# Substitutions in a nanobody against a DUF1934 protein

The starting design is a 125-residue nanobody that lays all three CDR loops against a surface formed mostly by strands of its target, a DUF1934 domain-containing protein from Bacillaceae.

Target: MGRKGRVKVKGKQGIPVSIDFETLIKDPHGRDKISFQANGLYYKKDDVSYLLFDENHEDRKIKATMKIGKGEVTIIRNGGVMMRHQYRVNETTEGTFSNELGVFQTKAYTKKLQFLVSEGPLKGVLQLGYKLFVGDENAGSYNITVSIKEATI

Starting nanobody: EVQLVESGGGVVQPGGSLRLSCAASGFRFRNSILYWYRQAAGIERELIAAILFGSTAQYVDSVKGRFTISRDNSENTMYLQMNSLRAEDTGLYYCARQALYDVLVSPASSDYDSWGQGTLVTVSS

Predicted structure:
Amino acid sequence: MGRKGRVKVKGKQGIPVSIDFETLIKDPHGRDKISFQANGLYYKKDDVSYLLFDENHEDRKIKATMKIGKGEVTIIRNGGVMMRHQYRVNETTEGTFSNELGVFQTKAYTKKLQFLVSEGPLKGVLQLGYKLFVGDENAGSYNITVSIKEATI
Amino acid sequence: EVQLVESGGGVVQPGGSLRLSCAASGFRFRNSILYWYRQAAGIERELIAAILFGSTAQYVDSVKGRFTISRDNSENTMYLQMNSLRAEDTGLYYCARQALYDVLVSPASSDYDSWGQGTLVTVSS
Repeated sequence: MGRKGRVKVKGKQGIPVSIDFETLIKDPHGRDKISFQANGLYYKKDDVSYLLFDENHEDRKIKATMKIGKGEVTIIRNGGVMMRHQYRVNETTEGTFSNELGVFQTKAYTKKLQFLVSEGPLKGVLQLGYKLFVGDENAGSYNITVSIKEATI
Repeated sequence: EVQLVESGGGVVQPGGSLRLSCAASGFRFRNSILYWYRQAAGIERELIAAILFGSTAQYVDSVKGRFTISRDNSENTMYLQMNSLRAEDTGLYYCARQALYDVLVSPASSDYDSWGQGTLVTVSS
């Protein structure tokens, strides 16, 4: 069922989840750890897992989608931030971001991507590890753990 | 809490120089892209310079060759050296940051933290 992109397909139900993000950043000057929690929806379609949630950055709310496929994660953000990033295991992905002054180039080499999920009740863990360069400058190694747990109403 | 405090503004004659400072706290400075903006009366804020984590920098054409952005990660401070100042450089100067967390964030202006008071630069003939 389903028509072109604007048609809402009823029957796509998300499972409410609690999501914990933990990021370990390592660079030549030390280590850092960033954590935050979100509430969102989880659903699966055609062997791809989707995680929809809101991020709070300072006093802003950004809608985020994580698309988790085989060997690949795509992160899409909307709501004041418009971005799309892909991470493919054992690959260097290239990107850019621009401002009024020009373009910064990015490179991310993804060393680790593992997603384990079980149902009844829903539990999941995504582990994503990559090295990031921006404009030939080392932005560090990022090790992200996303823990997903079915929420109760 | 994130704080960015601008300083070093003042009154200067055309052709003169000033050095602005941006003191930062409350975030991981070395993992942030840093920006200078300026705002002249009756005009929207204009992005004039950006610096990556070390020394890679971008400038708007009108200041290129005259302004130099720099940062000292050990002091959590960013600088703007302004030389050969002109009347059109008059305005309120602000710093801003864009943190890279677990994902790359777009540098759209709406993603920046709250603005500080700024530091006033007046170039008078």

CDR1 meets the target's acidic Asp27 and Asp32, CDR2 covers its Phe104, Val134 and Glu137, and CDR3 reaches its Ile34, Glu58 and Arg77. Numbering is sequential along each chain, and residues belong to the binder unless assigned to the target. Every structure and every effect on binding here is computed, not measured.

1. Problem: Phe53 rests on target Val134, Glu137 and Ala139, while Gln58 hydrogen-bonds to target Asn99. We need a binder at least as good as the start. Does changing Phe53 to Arg and Gln58 to Ile clear that bar? Solution: No, it is predicted to fall far short. No reliable pose emerges, so lost aromatic packing or hydrogen bonding is only a possible explanation.

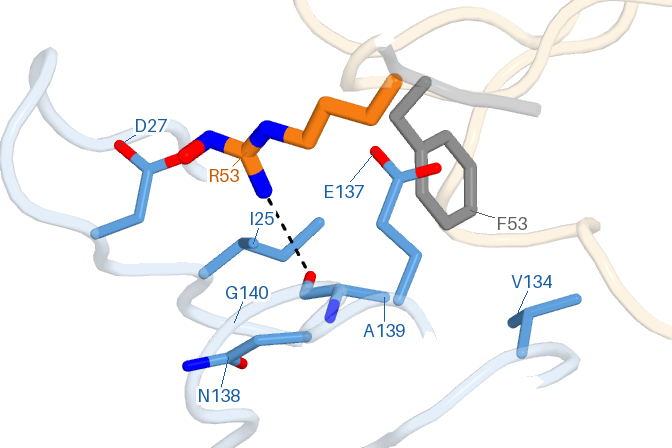
Phe53 to Arg near target Val134, Glu137 and Ala139, with the old side chain gray, the new one orange and target residues blue. The close-ups each come from a single predicted structure, whose polar contacts are dashed; the discussion ignores those that don't recur across predictions.

2. Problem: Gly54 makes a backbone hydrogen bond to target Glu137, and Asp113 sits near the like-charged target Glu58. Would Gly54 to Lys with Asp113 to His be a step backward? Solution: No, it is a predicted step forward, and this candidate becomes the incumbent. Lys54 keeps the backbone bond and adds packing against target Glu137, while His113 hydrogen-bonds to target Glu58. Both plausibly suit their acidic neighbours, but neither can be credited alone.

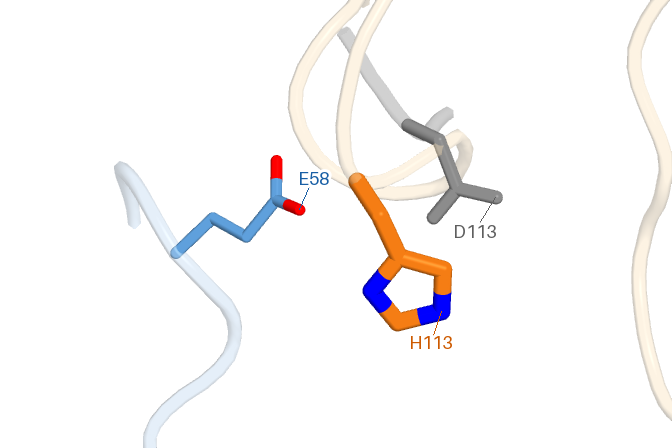
Asp113 to His beside target Glu58.

3. Problem: In CDR3, Leu100 leans on target Leu132, and Val105 grazes target Val81 and Phe97. Is Leu100 to Val with Val105 to Leu worth it? Solution: Not for binding; no change is expected. Val100 only brushes target Leu132 and Tyr142, and Leu105 skims target Arg77, suggesting some latitude in hydrophobic size here.

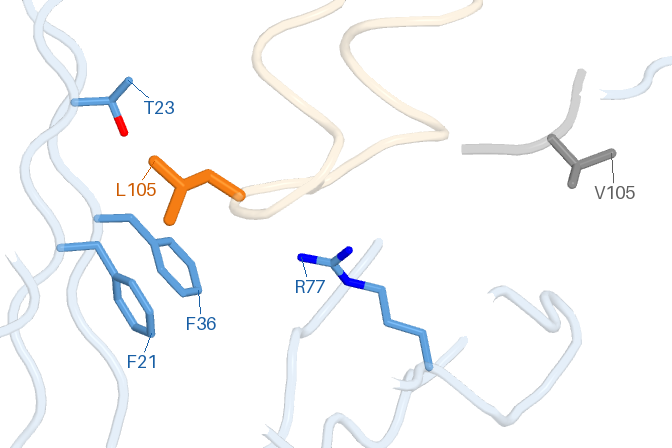
Val105 to Leu near target Phe36 and Arg77, with the old binder overlaid on the new pose.

4. Problem: His113 hydrogen-bonds to target Glu58, which Ser114 just reaches. Is His113 to Tyr with Ser114 to Arg an upgrade over the incumbent? Solution: No, the prediction is a sideways move. The pose shifts, Tyr113 lies against target Arg60, and Arg114 forms no salt bridge with target Glu58. New contacts elsewhere in CDR3 may offset the lost bond.

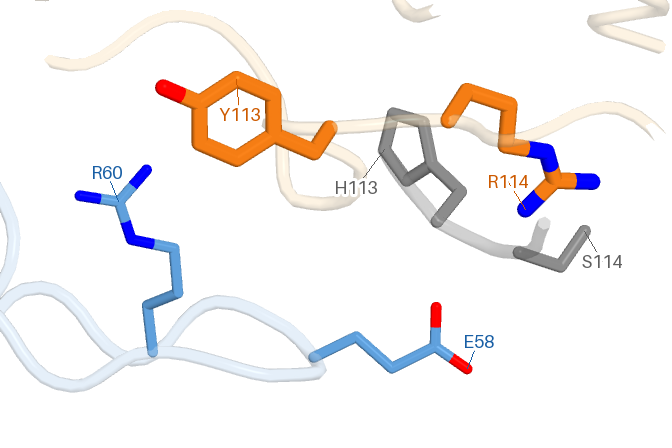
His113 to Tyr and Ser114 to Arg near target Glu58 and Arg60, with the old binder overlaid.

5. Problem: Ser109 and Asp111 in CDR3 have no lasting contact with the target. Before we order Ser109 to Gly with Asp111 to Ile, does the pair hurt binding? Solution: No, it is computed to be essentially neutral. Gly109 stays free, and Ile111 grazes target Glu58 and Arg60. Leu104 gains packing against target Met66 and Ile75 while His113 loses its hydrogen bond, perhaps an even trade.

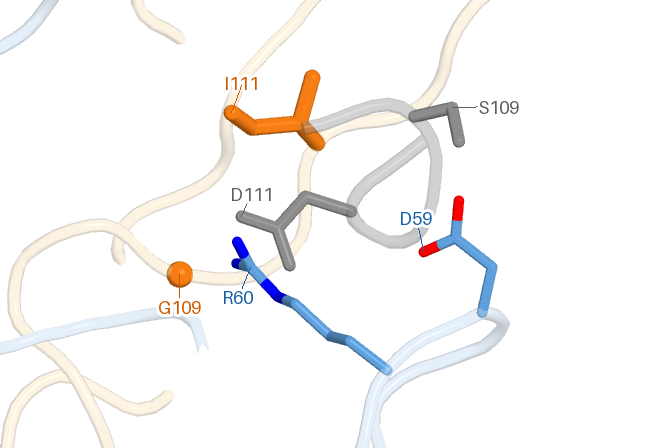
Ser109 to Gly and Asp111 to Ile near target Asp59 and Arg60.

6. Problem: Leu104 lightly touches target Arg77 and Phe97, and His113 bonds to target Glu58. What is the net effect of Leu104 to Phe with His113 to Asp? Solution: No net effect is predicted. In a shifted pose, Phe104 settles against the target's Phe53, Met66, Ile75 and Arg77, while Asp113 has no steady partner. The added packing may balance lost hydrogen bonds, or position 113 may matter little.

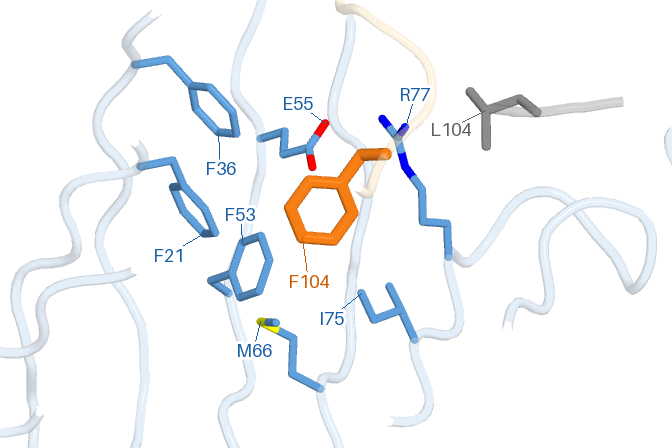
Leu104 to Phe near target Phe53, Met66, Ile75 and Arg77, with the old binder overlaid.

7. Problem: In CDR2, Thr56 hydrogen-bonds to target Glu137, while Gln58 bonds to target Asn99 and lies over target Leu101, Gly102 and Phe104. Does Thr56 to Gln with Gln58 to Asn at least match the incumbent? Solution: Yes, it is predicted to surpass it by far, and both substitutions are carried forward. The pose shifts, and Gln56 and Asn58 hydrogen-bond to the backbone of target Gln105 and Val103, respectively, while both contact target Phe104. Arg30 gains a salt bridge to target Glu137. Together, the amides probably have the reach to fasten CDR2 along this strand.

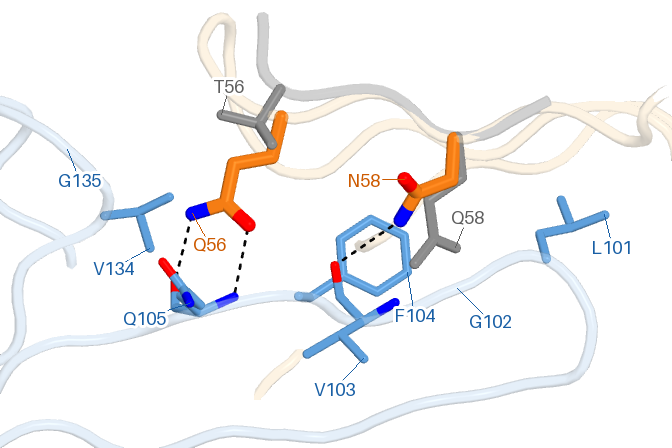
Thr56 to Gln and Gln58 to Asn along target Val103, Phe104 and Gln105, with the old binder overlaid.

8. Problem: Ile33 in CDR1 sits against target Phe97, and Ser55 in CDR2 skims target Val134 and Glu137. Would Ile33 to Phe with Ser55 to Leu be a step backward? Solution: Yes, predicted binding worsens greatly. Phe33 touches target Phe97 and Phe104, Leu55 finds no steady partner, and Lys54 loses its backbone bond to target Glu137. Extra bulk may disturb the fit, though the contacts do not explain so large a loss.

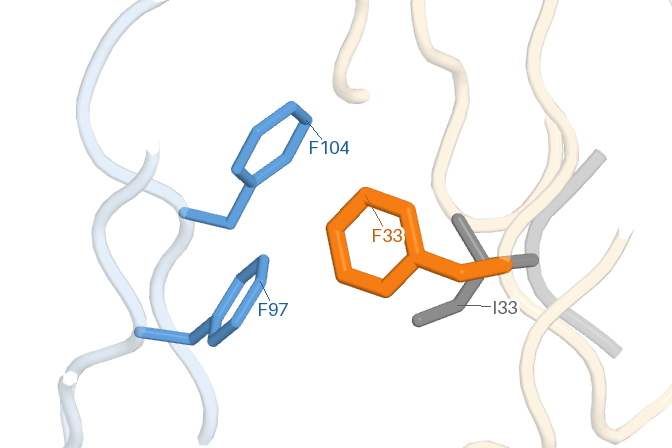
Ile33 to Phe beside target Phe97 and Phe104.

9. Problem: Ala50 and Leu52 in CDR2 both meet target Phe104, with Leu52 also touching target Phe97 and Val134. Is Ala50 to Trp with Leu52 to Val worth making? Solution: Probably not; binding is predicted to fall sharply. The candidate cannot be placed on the target with confidence. Tryptophan may be too large for the space alanine occupies, although the shorter valine could contribute.

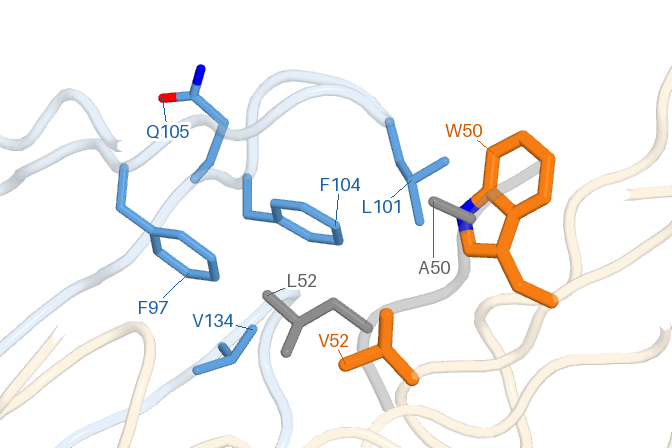
Ala50 to Trp and Leu52 to Val near target Phe97, Phe104 and Val134.

10. Problem: In CDR3, Tyr101 lies across target Ile25, Asp32 and Ile34, and Ala108 brushes target His57. Is Tyr101 to Arg with Ala108 to Ser an upgrade? Solution: No, it is modelled as a sideways move. Arg101 keeps those contacts and adds a salt bridge to target Asp32, while Ser108 has no stable contact. Arginine's long chain apparently stands in for the ring, but hydrogen bonds lost at Lys54 and Tyr112 may cancel any gain.

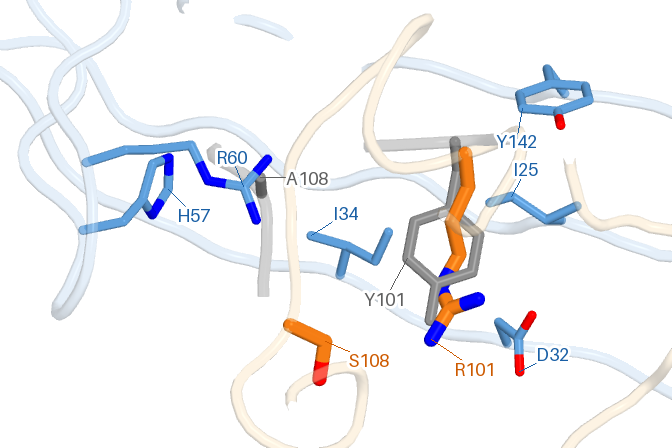
Tyr101 to Arg and Ala108 to Ser near target Ile25, Asp32, Ile34 and His57.

11. Problem: Phe53 covers target Val134, Glu137 and Ala139, and Asn58 bonds to the backbone of target Val103. Before Phe53 to Gln with Asn58 to Tyr goes on the order sheet, does it hurt binding? Solution: Yes, predicted binding suffers badly. The pose shifts; Gln53 hydrogen-bonds to target Glu137 but leaves target Val134, and Tyr58 retains only target Phe104. Losing the ring at 53, the backbone bond at 58, or both is the likely cost.

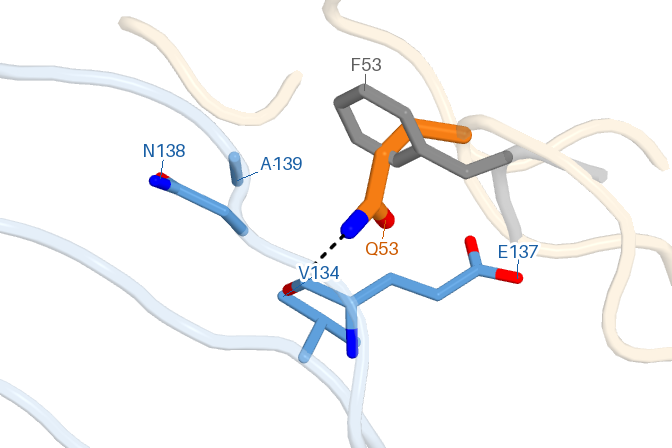
Phe53 to Gln near target Val134, Glu137 and Ala139, with the old binder overlaid.

12. Problem: Arg28 in CDR1 forms salt bridges with target Asp27 and Asp32, while Tyr59 in CDR2 just reaches target Leu101. What is the net effect of Arg28 to Asp with Tyr59 to Ile? Solution: A net loss in predicted binding. Asp28 now faces those same carboxylates, and Ile59 has no lasting contact. Turning attraction into repulsion is a likely cause, though the substitutions are not separated.

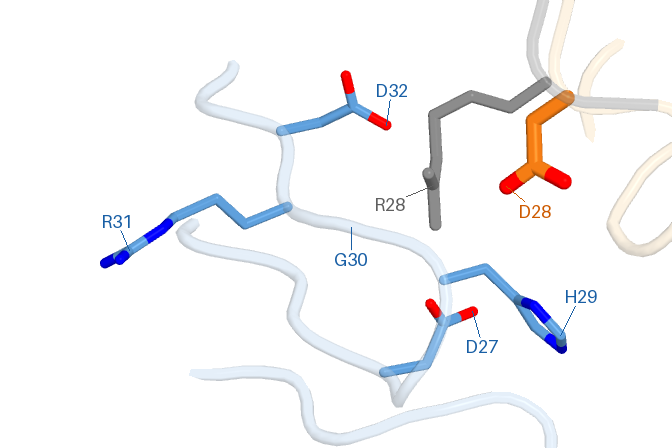
Arg28 to Asp near target Asp27 and Asp32.

13. Problem: Leu52 touches target Phe97, Phe104 and Val134, and Ser106 in CDR3 rests on target Phe36. Is Leu52 to Ala with Ser106 to Gly at least as good as the incumbent? Solution: Yes, it is predicted to match it, though it does not replace it. Ala52 keeps only target Phe104, and Gly106 grazes target Ile34, Phe36, Glu55 and Arg77. Either leucine's extra packing is dispensable, or the glycine may compensate.

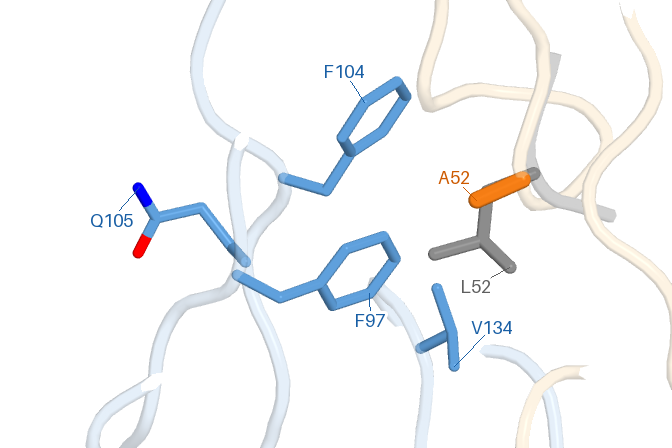
Leu52 to Ala near target Phe97, Phe104 and Val134.

14. Problem: Ala50 sits against target Phe104, and Ser106 against target Phe36. Would Ala50 to Gly with Ser106 to Gly be a step backward? Solution: No, it is a predicted step forward, and this candidate becomes the incumbent. Both glycines touch the target only lightly, while Tyr35 gains packing against target Leu101. Removing side chains may let neighbouring residues settle closer, but neither substitution is tested alone.

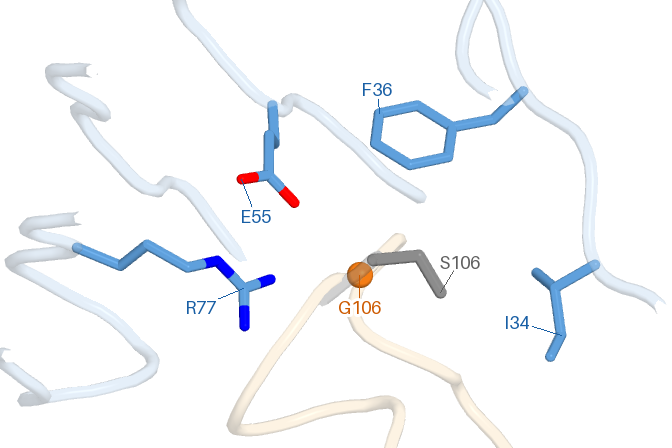
Ser106 to Gly near target Ile34, Phe36, Glu55 and Arg77.

15. Problem: Arg28 pairs with target Asp27 and Asp32, and Gly106 skims the surface around target Phe36. Is Arg28 to Asn with Gly106 to Leu worth it? Solution: Probably not; binding is predicted to fall. Asn28 offers a hydrogen bond to target Asp27 in place of the salt bridges, and Leu106 presses against the target's Phe21, Phe36 and Phe53. That packing may fail to repay the lost charge, or may itself strain the loop.

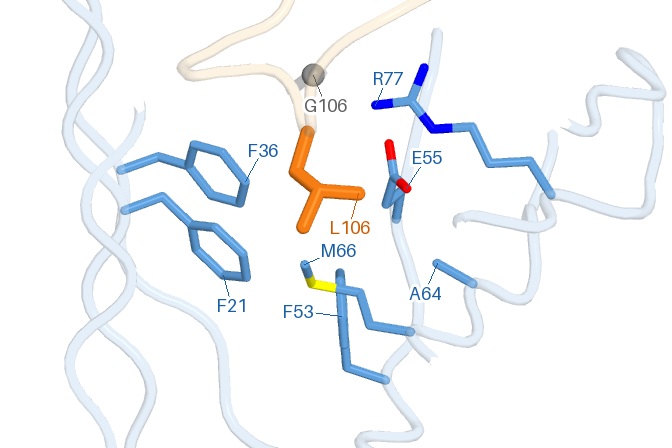
Gly106 to Leu near target Phe21, Phe36 and Phe53.

The best design overall is candidate 14, which has a confidently modelled interface and is predicted to bind far better than the start. It carries Ala50 to Gly, Gly54 to Lys, Thr56 to Gln, Gln58 to Asn, Ser106 to Gly and Asp113 to His.

Final nanobody: EVQLVESGGGVVQPGGSLRLSCAASGFRFRNSILYWYRQAAGIERELIAGILFKSQANYVDSVKGRFTISRDNSENTMYLQMNSLRAEDTGLYYCARQALYDVLVGPASSDYHSWGQGTLVTVSS

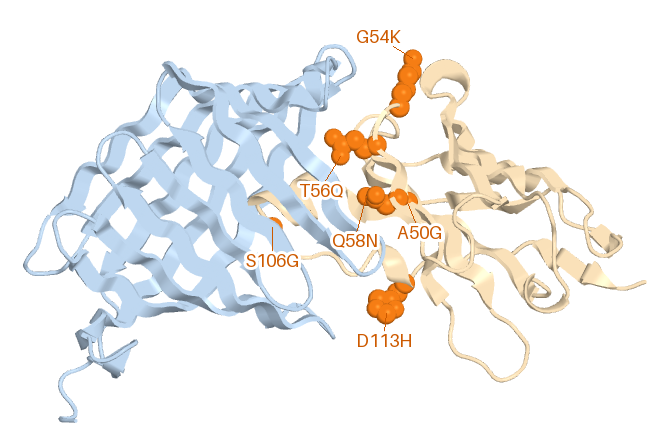
The final complex, with the target pale blue, the binder pale orange and side chains that differ from the start as orange spheres.

What, then, does this target want? The predictions most clearly favor Gln56 and Asn58 together, amides that reach the backbone on either side of target Phe104. They also favor a positive Arg28 facing target Asp27 and Asp32, an aromatic Phe53 over target Val134, and the paired glycines at 50 and 106. Lys54 and His113 help as a pair beside target glutamates, although histidine appears replaceable. Ile33 and Leu52 cover the hydrophobic patch around target Phe97, while CDR3 supplies broad packing and tolerates considerable change.

The predictions argue against removing or reversing the charge at 28, adding large rings at 33 or 50, making 53 polar, or putting isoleucine or tyrosine at 58. Each warning comes from paired substitutions, so the blame on any single position remains an inference.